The target was the methicillin resistance protein from Planctomycetota.

Target sequence: MAKRKPLGQVEMELLQAVERLQPVSVRALAEHLAETTGQARTTVLTMLERLRTKGYLSRKKIKNVNHYSTRVAMKDILPQLVADFVQRTLGGAVSPVVAYLQNKETLSREEIQELKALVNELESTDSQQDGGPEQ

Starting binder sequence: SPSSSSRERRLGALFIALYIIAYKNGDPKAARTAARLLRDFLRSGGEAAPEIERLFKENFGSDFFRQFERDAQ

Modelled complex:
Amino acid sequence: MAKRKPLGQVEMELLQAVERLQPVSVRALAEHLAETTGQARTTVLTMLERLRTKGYLSRKKIKNVNHYSTRVAMKDILPQLVADFVQRTLGGAVSPVVAYLQNKETLSREEIQELKALVNELESTDSQQDGGPEQ
Amino acid sequence: SPSSSSRERRLGALFIALYIIAYKNGDPKAARTAARLLRDFLRSGGEAAPEIERLFKENFGSDFFRQFERDAQ
């Protein structure tokens, strides 16, 4: 299956803002972002349409004004984001976390088991990389 | 840079990933546990903490960082 291109930081912020405010008009979103980031309304429209073309957003008219909503649930985006993040920052090396957790006296046994399950999931996500043998 | 700084950055990145995975799974107990682990690490991490915070926001956005802060209490 073809991998979706990584989202840049600005695109991620916009997607998150749409998810919070949806359904949201360009004007309402631009007003919100001007308070936090200072982005111009024309830049916001261009990015919304780019995200819509990429399949992240849907567009619907409400009272004859275009409104945007997320087409893809954030939970469906996160696995790819985590895989990309782990690959870039960790190179797949998760063993230091296990040792750290085993020596952390402030964590209960139940909490340690919860975190180890997450580590196992992280390792499974990383081990499904198709590019590994080429090195 | 010192080897302890590199180790701390890698541990911080791992703790970010654990939190995001717990959040994705819809497991609020695990998410709170991972969030508290990351927060405690950031509070003890000295000079590495601002770098780890930037890394979180750059890769997952400010909304997830604010949610992490809420989950960490």
């Amino acid at each position: 299956m073809a991998k979706r291109k990584p989202l840049g930081q600005v695109e991620m912020e916009l997607l998150q803002a749409v998810e919070r405010l949806q359904p949201v008009s360009v004007r309402a979103l631009a007003e919100h972002l001007a308070e936090t980031t200072g982005q111009a309304r024309t830049t916001v429209l261009t990015m919304l349409e780019r995200l819509r073309t990429k399949g992240y957003l849907s567009r619907k008219k409400i009272k004859n004004v275009n409104h945007y909503s997320t087409r893809v649930a954030m939970k469906d985006i996160l696995p790819q984001l985590v895989a990309d993040f782990v690959q870039r920052t960790l190179g797949g090396a998760v063993s230091p976390v296990v040792a750290y957790l085993q020596n952390k006296e402030t964590l209960s046994r139940e909490e340690i088991q919860e975190l180890k399950a997450l580590v196992n999931e992280l390792e499974s996500t990383d081990s499904q990389q198709d590019g590994g043998p080429e090195q | 840079s010192p080897s302890s700084s590199s180790r701390e950055r890698r541990l911080g990145a791992l703790f970010i990933a654990l939190y995001i995975i717990a959040y994705k799974n819809g497991d609020p107990k695990a998410a709170r546990t991972a969030a508290r682990l990351l927060r405690d690490f950031l509070r003890s991490g000295g000079e590495a903490a601002p770098e780890i915070e930037r890394l979180f926001k750059e890769n997952f956005g400010s909304d997830f960082f604010r949610q992490f802060e809420r989950d960490a209490q």

All structures and outcomes here were predicted by a model rather than measured, and real binding may differ.

The first step mutated Ala34 to Ser in the binder's second helix, where the alanine only grazed target Leu115. Once the mutation was in place, the binder was predicted to bind about as before, and the starting design remained the parent sequence, the one on which mutations were built. The serine brushed target Leu115 and Leu118, which probably offered its hydroxyl little.

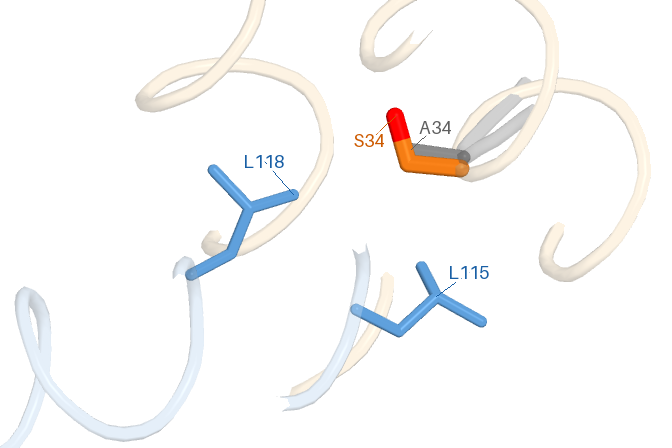
Ala34 to Ser, with the old side chain gray, the new one orange, and target Leu115 and Leu118 blue. In every panel, a dashed line is a polar contact in that particular model; some don't hold up in repeat predictions, and the text doesn't count them.

The second step combined Asn59 to Ser with Gly61 to Ala. Asn59, in the binder's third helix, lay against target Phe85 and hydrogen-bonded to Arg88, while the loop glycine skimmed target Met12, Glu13 and Gln16. The variant was predicted to associate far less readily than the parent sequence. It had no reliable placement on the target, so a lost hydrogen bond and a crowded loop both remained possible causes.

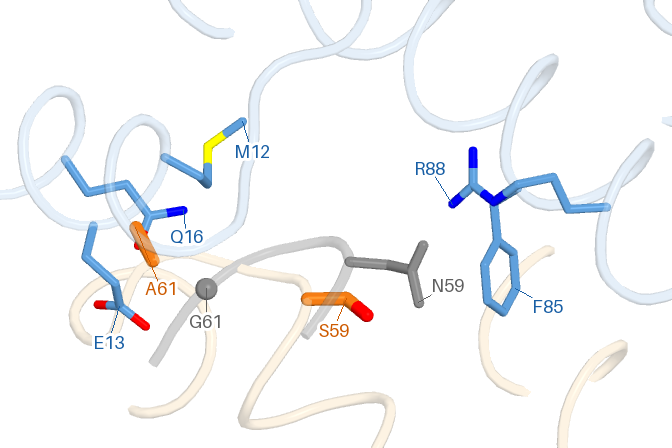
Asn59 to Ser and Gly61 to Ala, overlaid on the earlier pose near target Glu13, Gln16, Phe85 and Arg88.

Next came Phe60 to Tyr and Asp63 to Leu. Both original residues made backbone hydrogen bonds to target Gln16; the ring also nestled against target Leu81, Val82 and Phe85, and the aspartate formed a salt bridge with target Arg20. Computed scoring placed the pair far below the parent sequence. No dependable complex emerged. Burying a hydroxyl among hydrophobic residues or removing a charge pair could each have been costly.

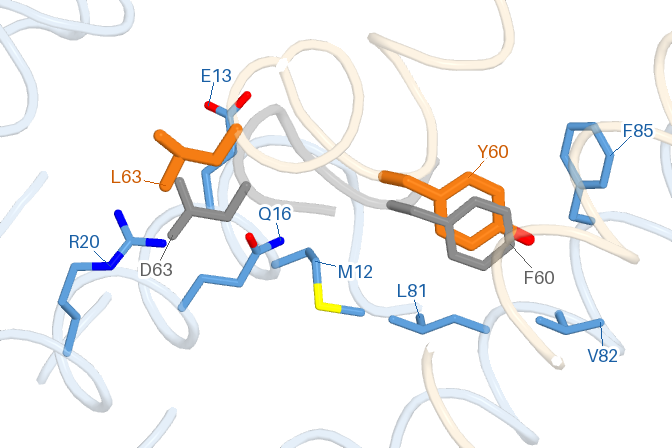
Phe60 to Tyr and Asp63 to Leu, with target Gln16, Arg20, Leu81, Val82 and Phe85.

The fourth step changed Arg9 to Pro and Lys29 to Thr. The arginine scarcely reached target Thr89, whereas the lysine paired with target Glu110 and rested on Glu114. With both mutations made, the binder was expected to bind far more loosely. Its position became uncertain. Proline may have disrupted the first helix, although the lost salt bridge could also have mattered.

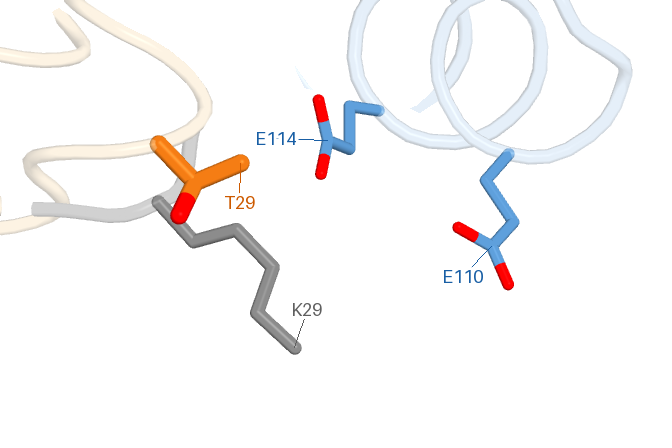
Lys29 to Thr beside target Glu110 and Glu114.

The fifth step, Leu14 to Ser, replaced a first-helix side chain that touched target Leu90, Val94 and Val97. This variant was predicted to associate more readily and became the parent sequence. Serine kept only the Val97 contact. Binder Leu37 gained target Leu107, but binder Ile21, Thr33 and Leu55 each lost an interaction. The contacts did not explain the gain, though a smaller residue may have let the helix settle differently.

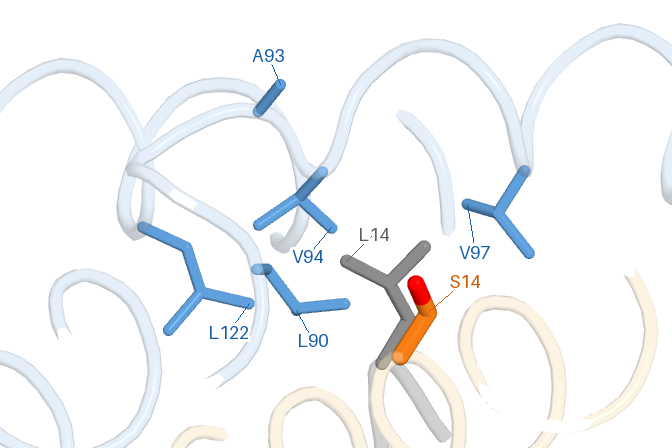
Leu14 to Ser among target Leu90, Val94 and Val97.

In the binder's fourth helix, Phe64 to Met exchanged a ring that leaned on target Gln16, Met74 and Leu78. Scoring of the model put it about level with the parent sequence, which was retained. Methionine only brushed Gln16 and Leu78, while binder Leu37 picked up target Lys104. The ring's close packing therefore seemed dispensable.

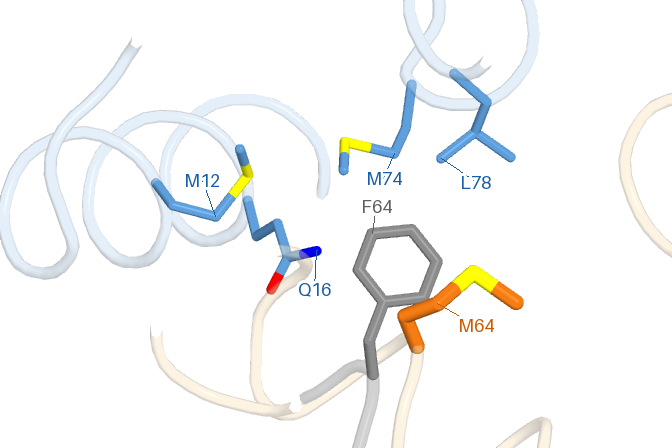
Phe64 to Met with target Met12, Gln16, Met74 and Leu78.

The seventh step took Phe15 to Asp, at a first-helix position lying against target Val97 and Tyr100. Once aspartate was introduced, predicted binding was far looser. The binder could not be placed with confidence, plausibly because a carboxylate is costly to strip of water and bury against a hydrophobic surface.

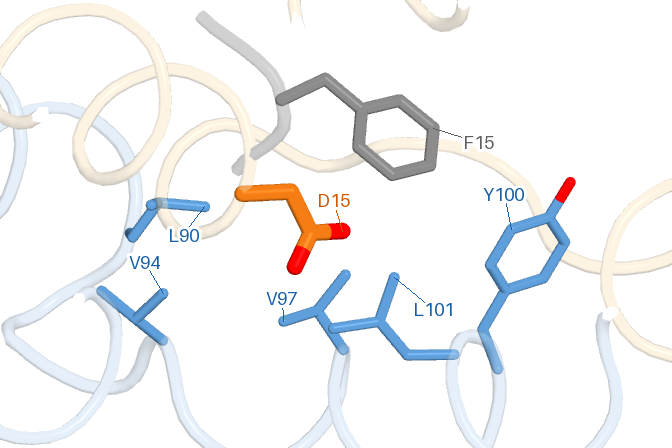
Phe15 to Asp, overlaid on the earlier pose near target Val97, Tyr100 and Leu101.

Ser14 to Ile was then paired with Leu37 to Asp. The serine had touched target Val97, and the second-helix leucine target Leu107 and Leu115. The variant was expected to associate far less readily than the parent sequence. The binder shifted: its Ile14 met target Leu90 and Val119, its Asp37 found no lasting partner, and its Leu11 and Phe15 left target Tyr100. Renewed bulk at position 14, charge at position 37, or both may have displaced it.

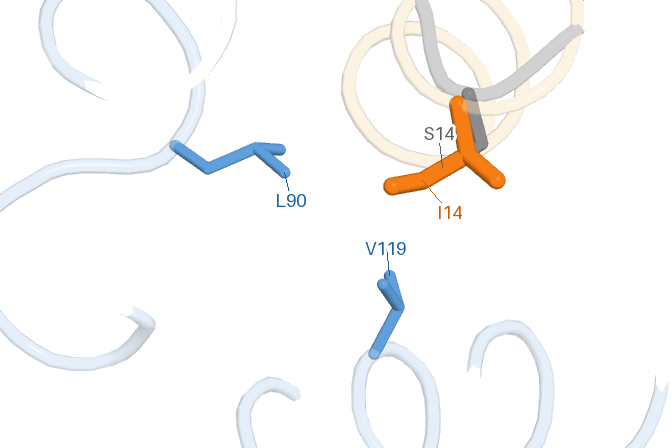
Ser14 to Ile near target Leu90 and Val119, with the old binder overlaid on the new pose.

The ninth step, Phe15 to Gly, removed the ring resting on target Val97 and Tyr100. Computed scoring placed it below the parent sequence. Glycine made no stable contact, and binder Leu37 traded target Leu107 for Lys104. The setback was milder than with aspartate, suggesting that losing the ring hurt and adding a charge hurt further.

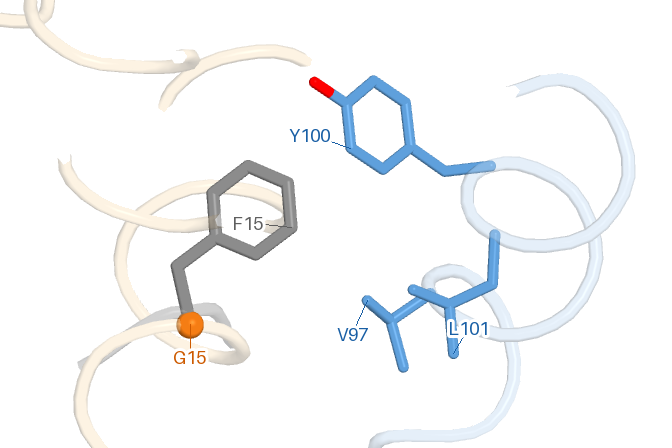
Phe15 to Gly opposite target Val97, Tyr100 and Leu101.

The tenth step joined Ile21 to Ala with Asp63 to Glu. The isoleucine contacted target Leu118, Glu121 and Leu122; the aspartate touched target Gln16 and paired with Arg20. With both installed, the binder was predicted to bind much as before, and neither was kept. Alanine retained only Leu122, and glutamate preserved the salt bridge. Binder Lys24 gained target Val82, perhaps offsetting some lost packing.

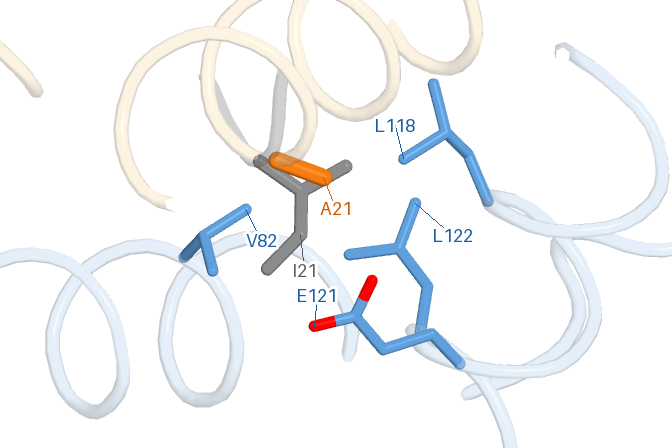
Ile21 to Ala with target Val82, Leu118, Glu121 and Leu122.

Ile16 to Gln and Ala17 to Ile altered two first-helix neighbours that both met target Phe85, with the alanine also reaching target Leu122. The modelled variant associated far less readily than the parent sequence. No trustworthy arrangement was found. A polar amide beside the target's ring, or a branched side chain in a space suited to alanine, might have been responsible.

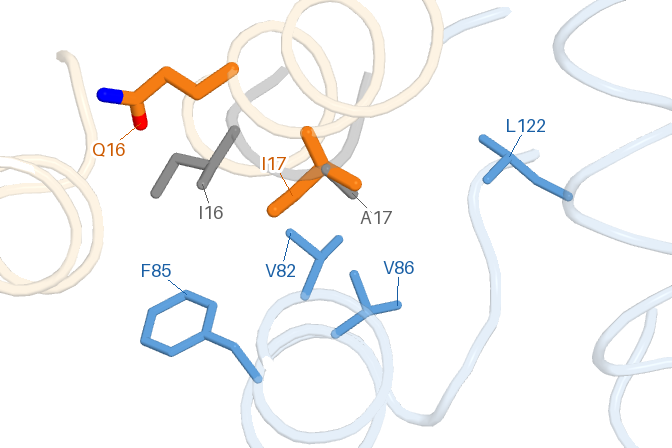
Ile16 to Gln and Ala17 to Ile near target Val82, Phe85, Val86 and Leu122.

The twelfth step mutated Ser62 to Arg in the fourth helix, where serine hydrogen-bonded to target Glu13 through both backbone and side chain. Scoring of the prediction placed it above the parent sequence, so it was carried forward alongside Ser14. Arginine kept the backbone bond, lay along Glu13 and formed a salt bridge with it, a likely source of the gain. Binder Leu55 also regained target Thr89.

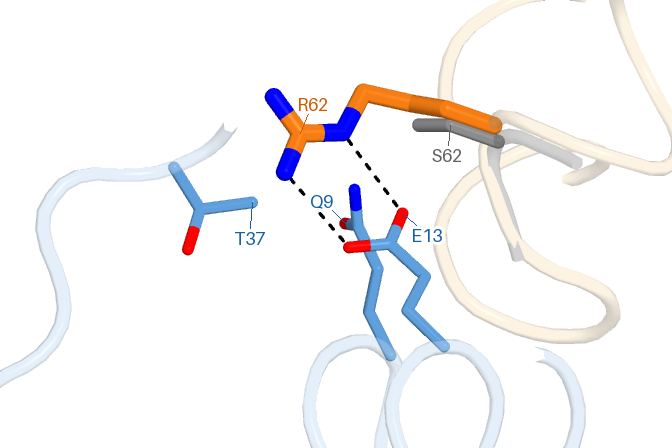
Ser62 to Arg with target Gln9, Glu13 and Thr37.

Asn25 to Arg followed, at a first-helix position that hydrogen-bonded to target Glu121. Once this arginine was present, the binder was expected to bind more loosely. It formed a salt bridge with Glu121 and touched target Leu118, but binder Phe15 lost target Val97 and binder Leu55 lost target Thr89. Accommodating the longer side chain may have cost more elsewhere than the charge pair returned.

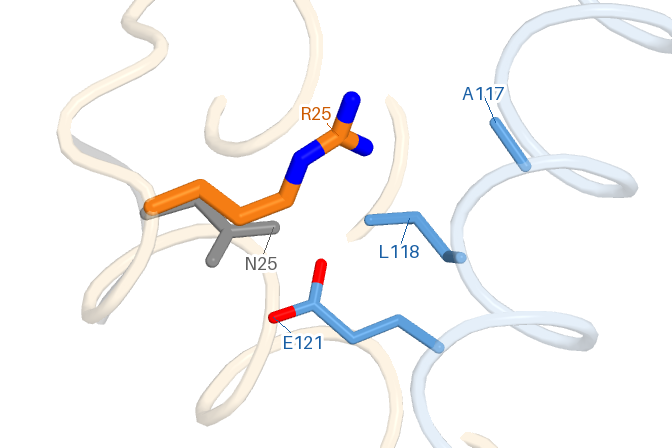
Asn25 to Arg beside target Ala117, Leu118 and Glu121.

The fourteenth step, Asn59 to His, replaced the amide that sat on target Phe85 and hydrogen-bonded to Arg88. The variant was predicted to associate less readily than the parent sequence. Histidine stayed on Phe85 but made no bond to Arg88, and binder Leu55 slipped off Phe85. The bulkier ring apparently suited this partly polar site less well.

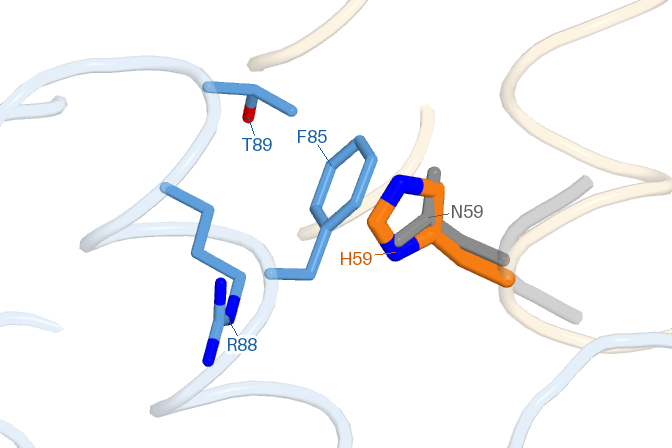
Asn59 to His with target Phe85, Arg88 and Thr89.

Ile16 to His changed another binder residue lying against target Phe85. Computed scoring put it far below the parent sequence. The model gave no convincing bound arrangement. Since binder Ala17 was untouched this time, a polar replacement at position 16 appeared sufficient to upset the interface.

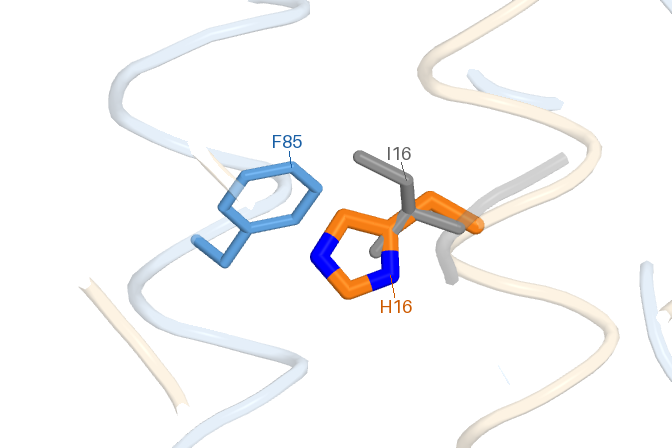
Ile16 to His, overlaid on the earlier pose beside target Phe85.

The sixteenth step combined Lys24 to Ala with Asn59 to Asp. The lysine lay across target Leu78 and Pro79 and paired with Glu121, while the asparagine engaged target Phe85 and Arg88. Once both were made, the binder was predicted to bind more tightly, and both entered the parent sequence. Alanine kept the packing without the salt bridge, and aspartate stayed on Phe85 while forming a salt bridge with Arg88. Binder Ile21 gained target Pro79 and Val82, and binder Tyr23 gained target Lys75. The new charge pair or closer seating of the first helix could have helped, but neither mutation was tested alone.

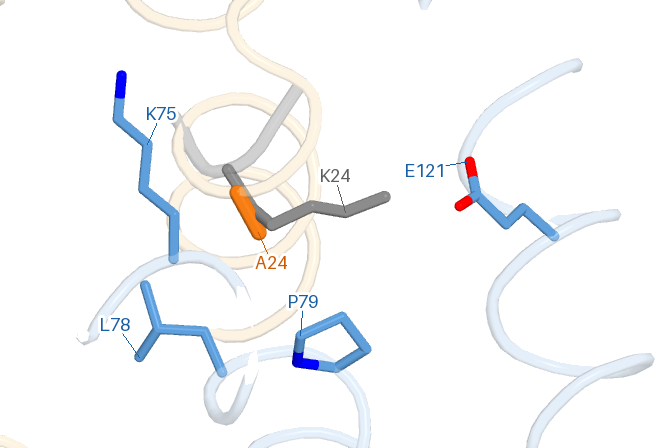
Lys24 to Ala with target Lys75, Leu78, Pro79 and Glu121.

Gly61 to His came next, in the binder loop that now lightly touched target Gln9 and Glu13. The variant was expected to associate far less readily than the parent sequence. Its placement was unresolved, as with the earlier variant carrying alanine here. The loop probably needed glycine's small size or its unusual backbone freedom.

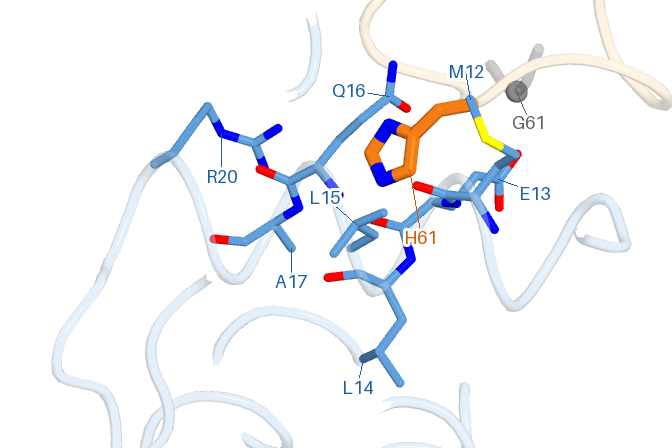
Gly61 to His, overlaid on the earlier pose near target Met12, Glu13, Gln16 and Arg20.

The eighteenth step, Thr33 to Ala, shortened a second-helix residue touching target Glu111 and Leu115. Scoring of the model left it roughly level with the parent sequence, and it was not kept. Alanine held only Glu111, while binder Arg36 formed a salt bridge with that glutamate, possibly compensating for the lost contact.

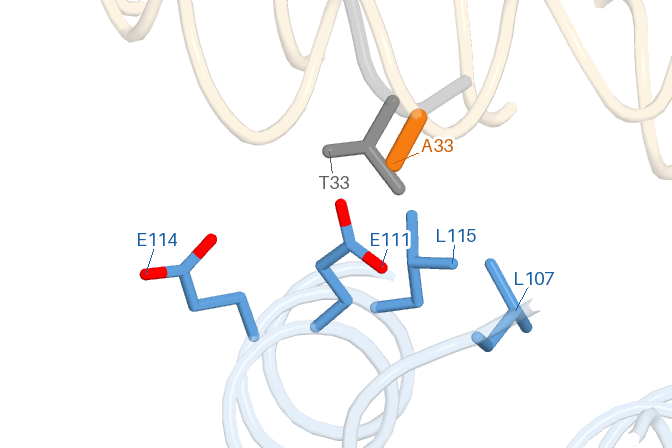
Thr33 to Ala near target Leu107, Glu111, Glu114 and Leu115.

Leu11 to Tyr enlarged a first-helix residue resting on target Tyr100. With the mutation in place, the binder was predicted to bind more loosely. The new ring reached both target Val97 and Tyr100, while binder Leu37 lost target Lys104. These small changes did not clearly explain the decline.

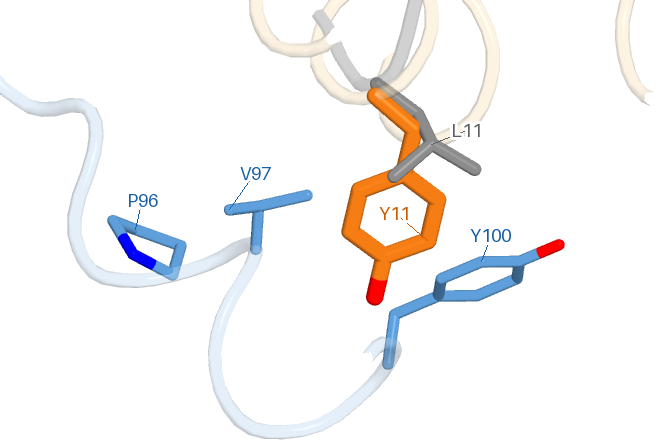
Leu11 to Tyr with target Pro96, Val97 and Tyr100.

The best design carried Leu14 to Ser, Lys24 to Ala, Asn59 to Asp and Ser62 to Arg. Its predicted binding was far better than that of the starting design, and its interface was modelled with confidence.

Final binder sequence: SPSSSSRERRLGASFIALYIIAYANGDPKAARTAARLLRDFLRSGGEAAPEIERLFKEDFGRDFFRQFERDAQ

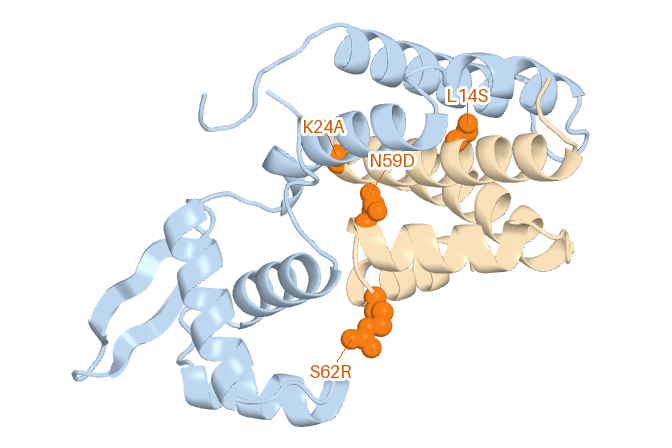
The final complex, with the target pale blue, the binder pale orange, and side chains that differ from the start as orange spheres.

Overall, the predictions favored a hydrophobic core bordered by matched charges. Binder Ala13, Ile16, Leu55 and Phe60 gathered around target Phe85, binder Ile20 covered target Leu78 and Val82, and binder Leu18 met target Leu118 and Val119. The ring of binder Phe15 was preferred against target Val97 and Tyr100. Small residues suited binder position 14 and, judging from a paired mutation, position 24. Around this core, the favored design set Arg62 against target Glu13, Asp59 against target Arg88, Asp63 against target Arg20, and Lys29 against target Glu110 and Glu114. Binder positions 21, 33, 34 and 64 tolerated the replacements tried.

The predictions argued against removing the binder's ring at position 15, putting a polar residue at 16 or replacing Gly61, and against tyrosine at 11, arginine at 25 and histidine at 59. Proline at 9, isoleucine at 17, aspartate at 37 and tyrosine at 60 were suspect, but appeared only in pairs. An added contact or salt bridge did not guarantee better predicted binding, particularly when packing elsewhere was lost.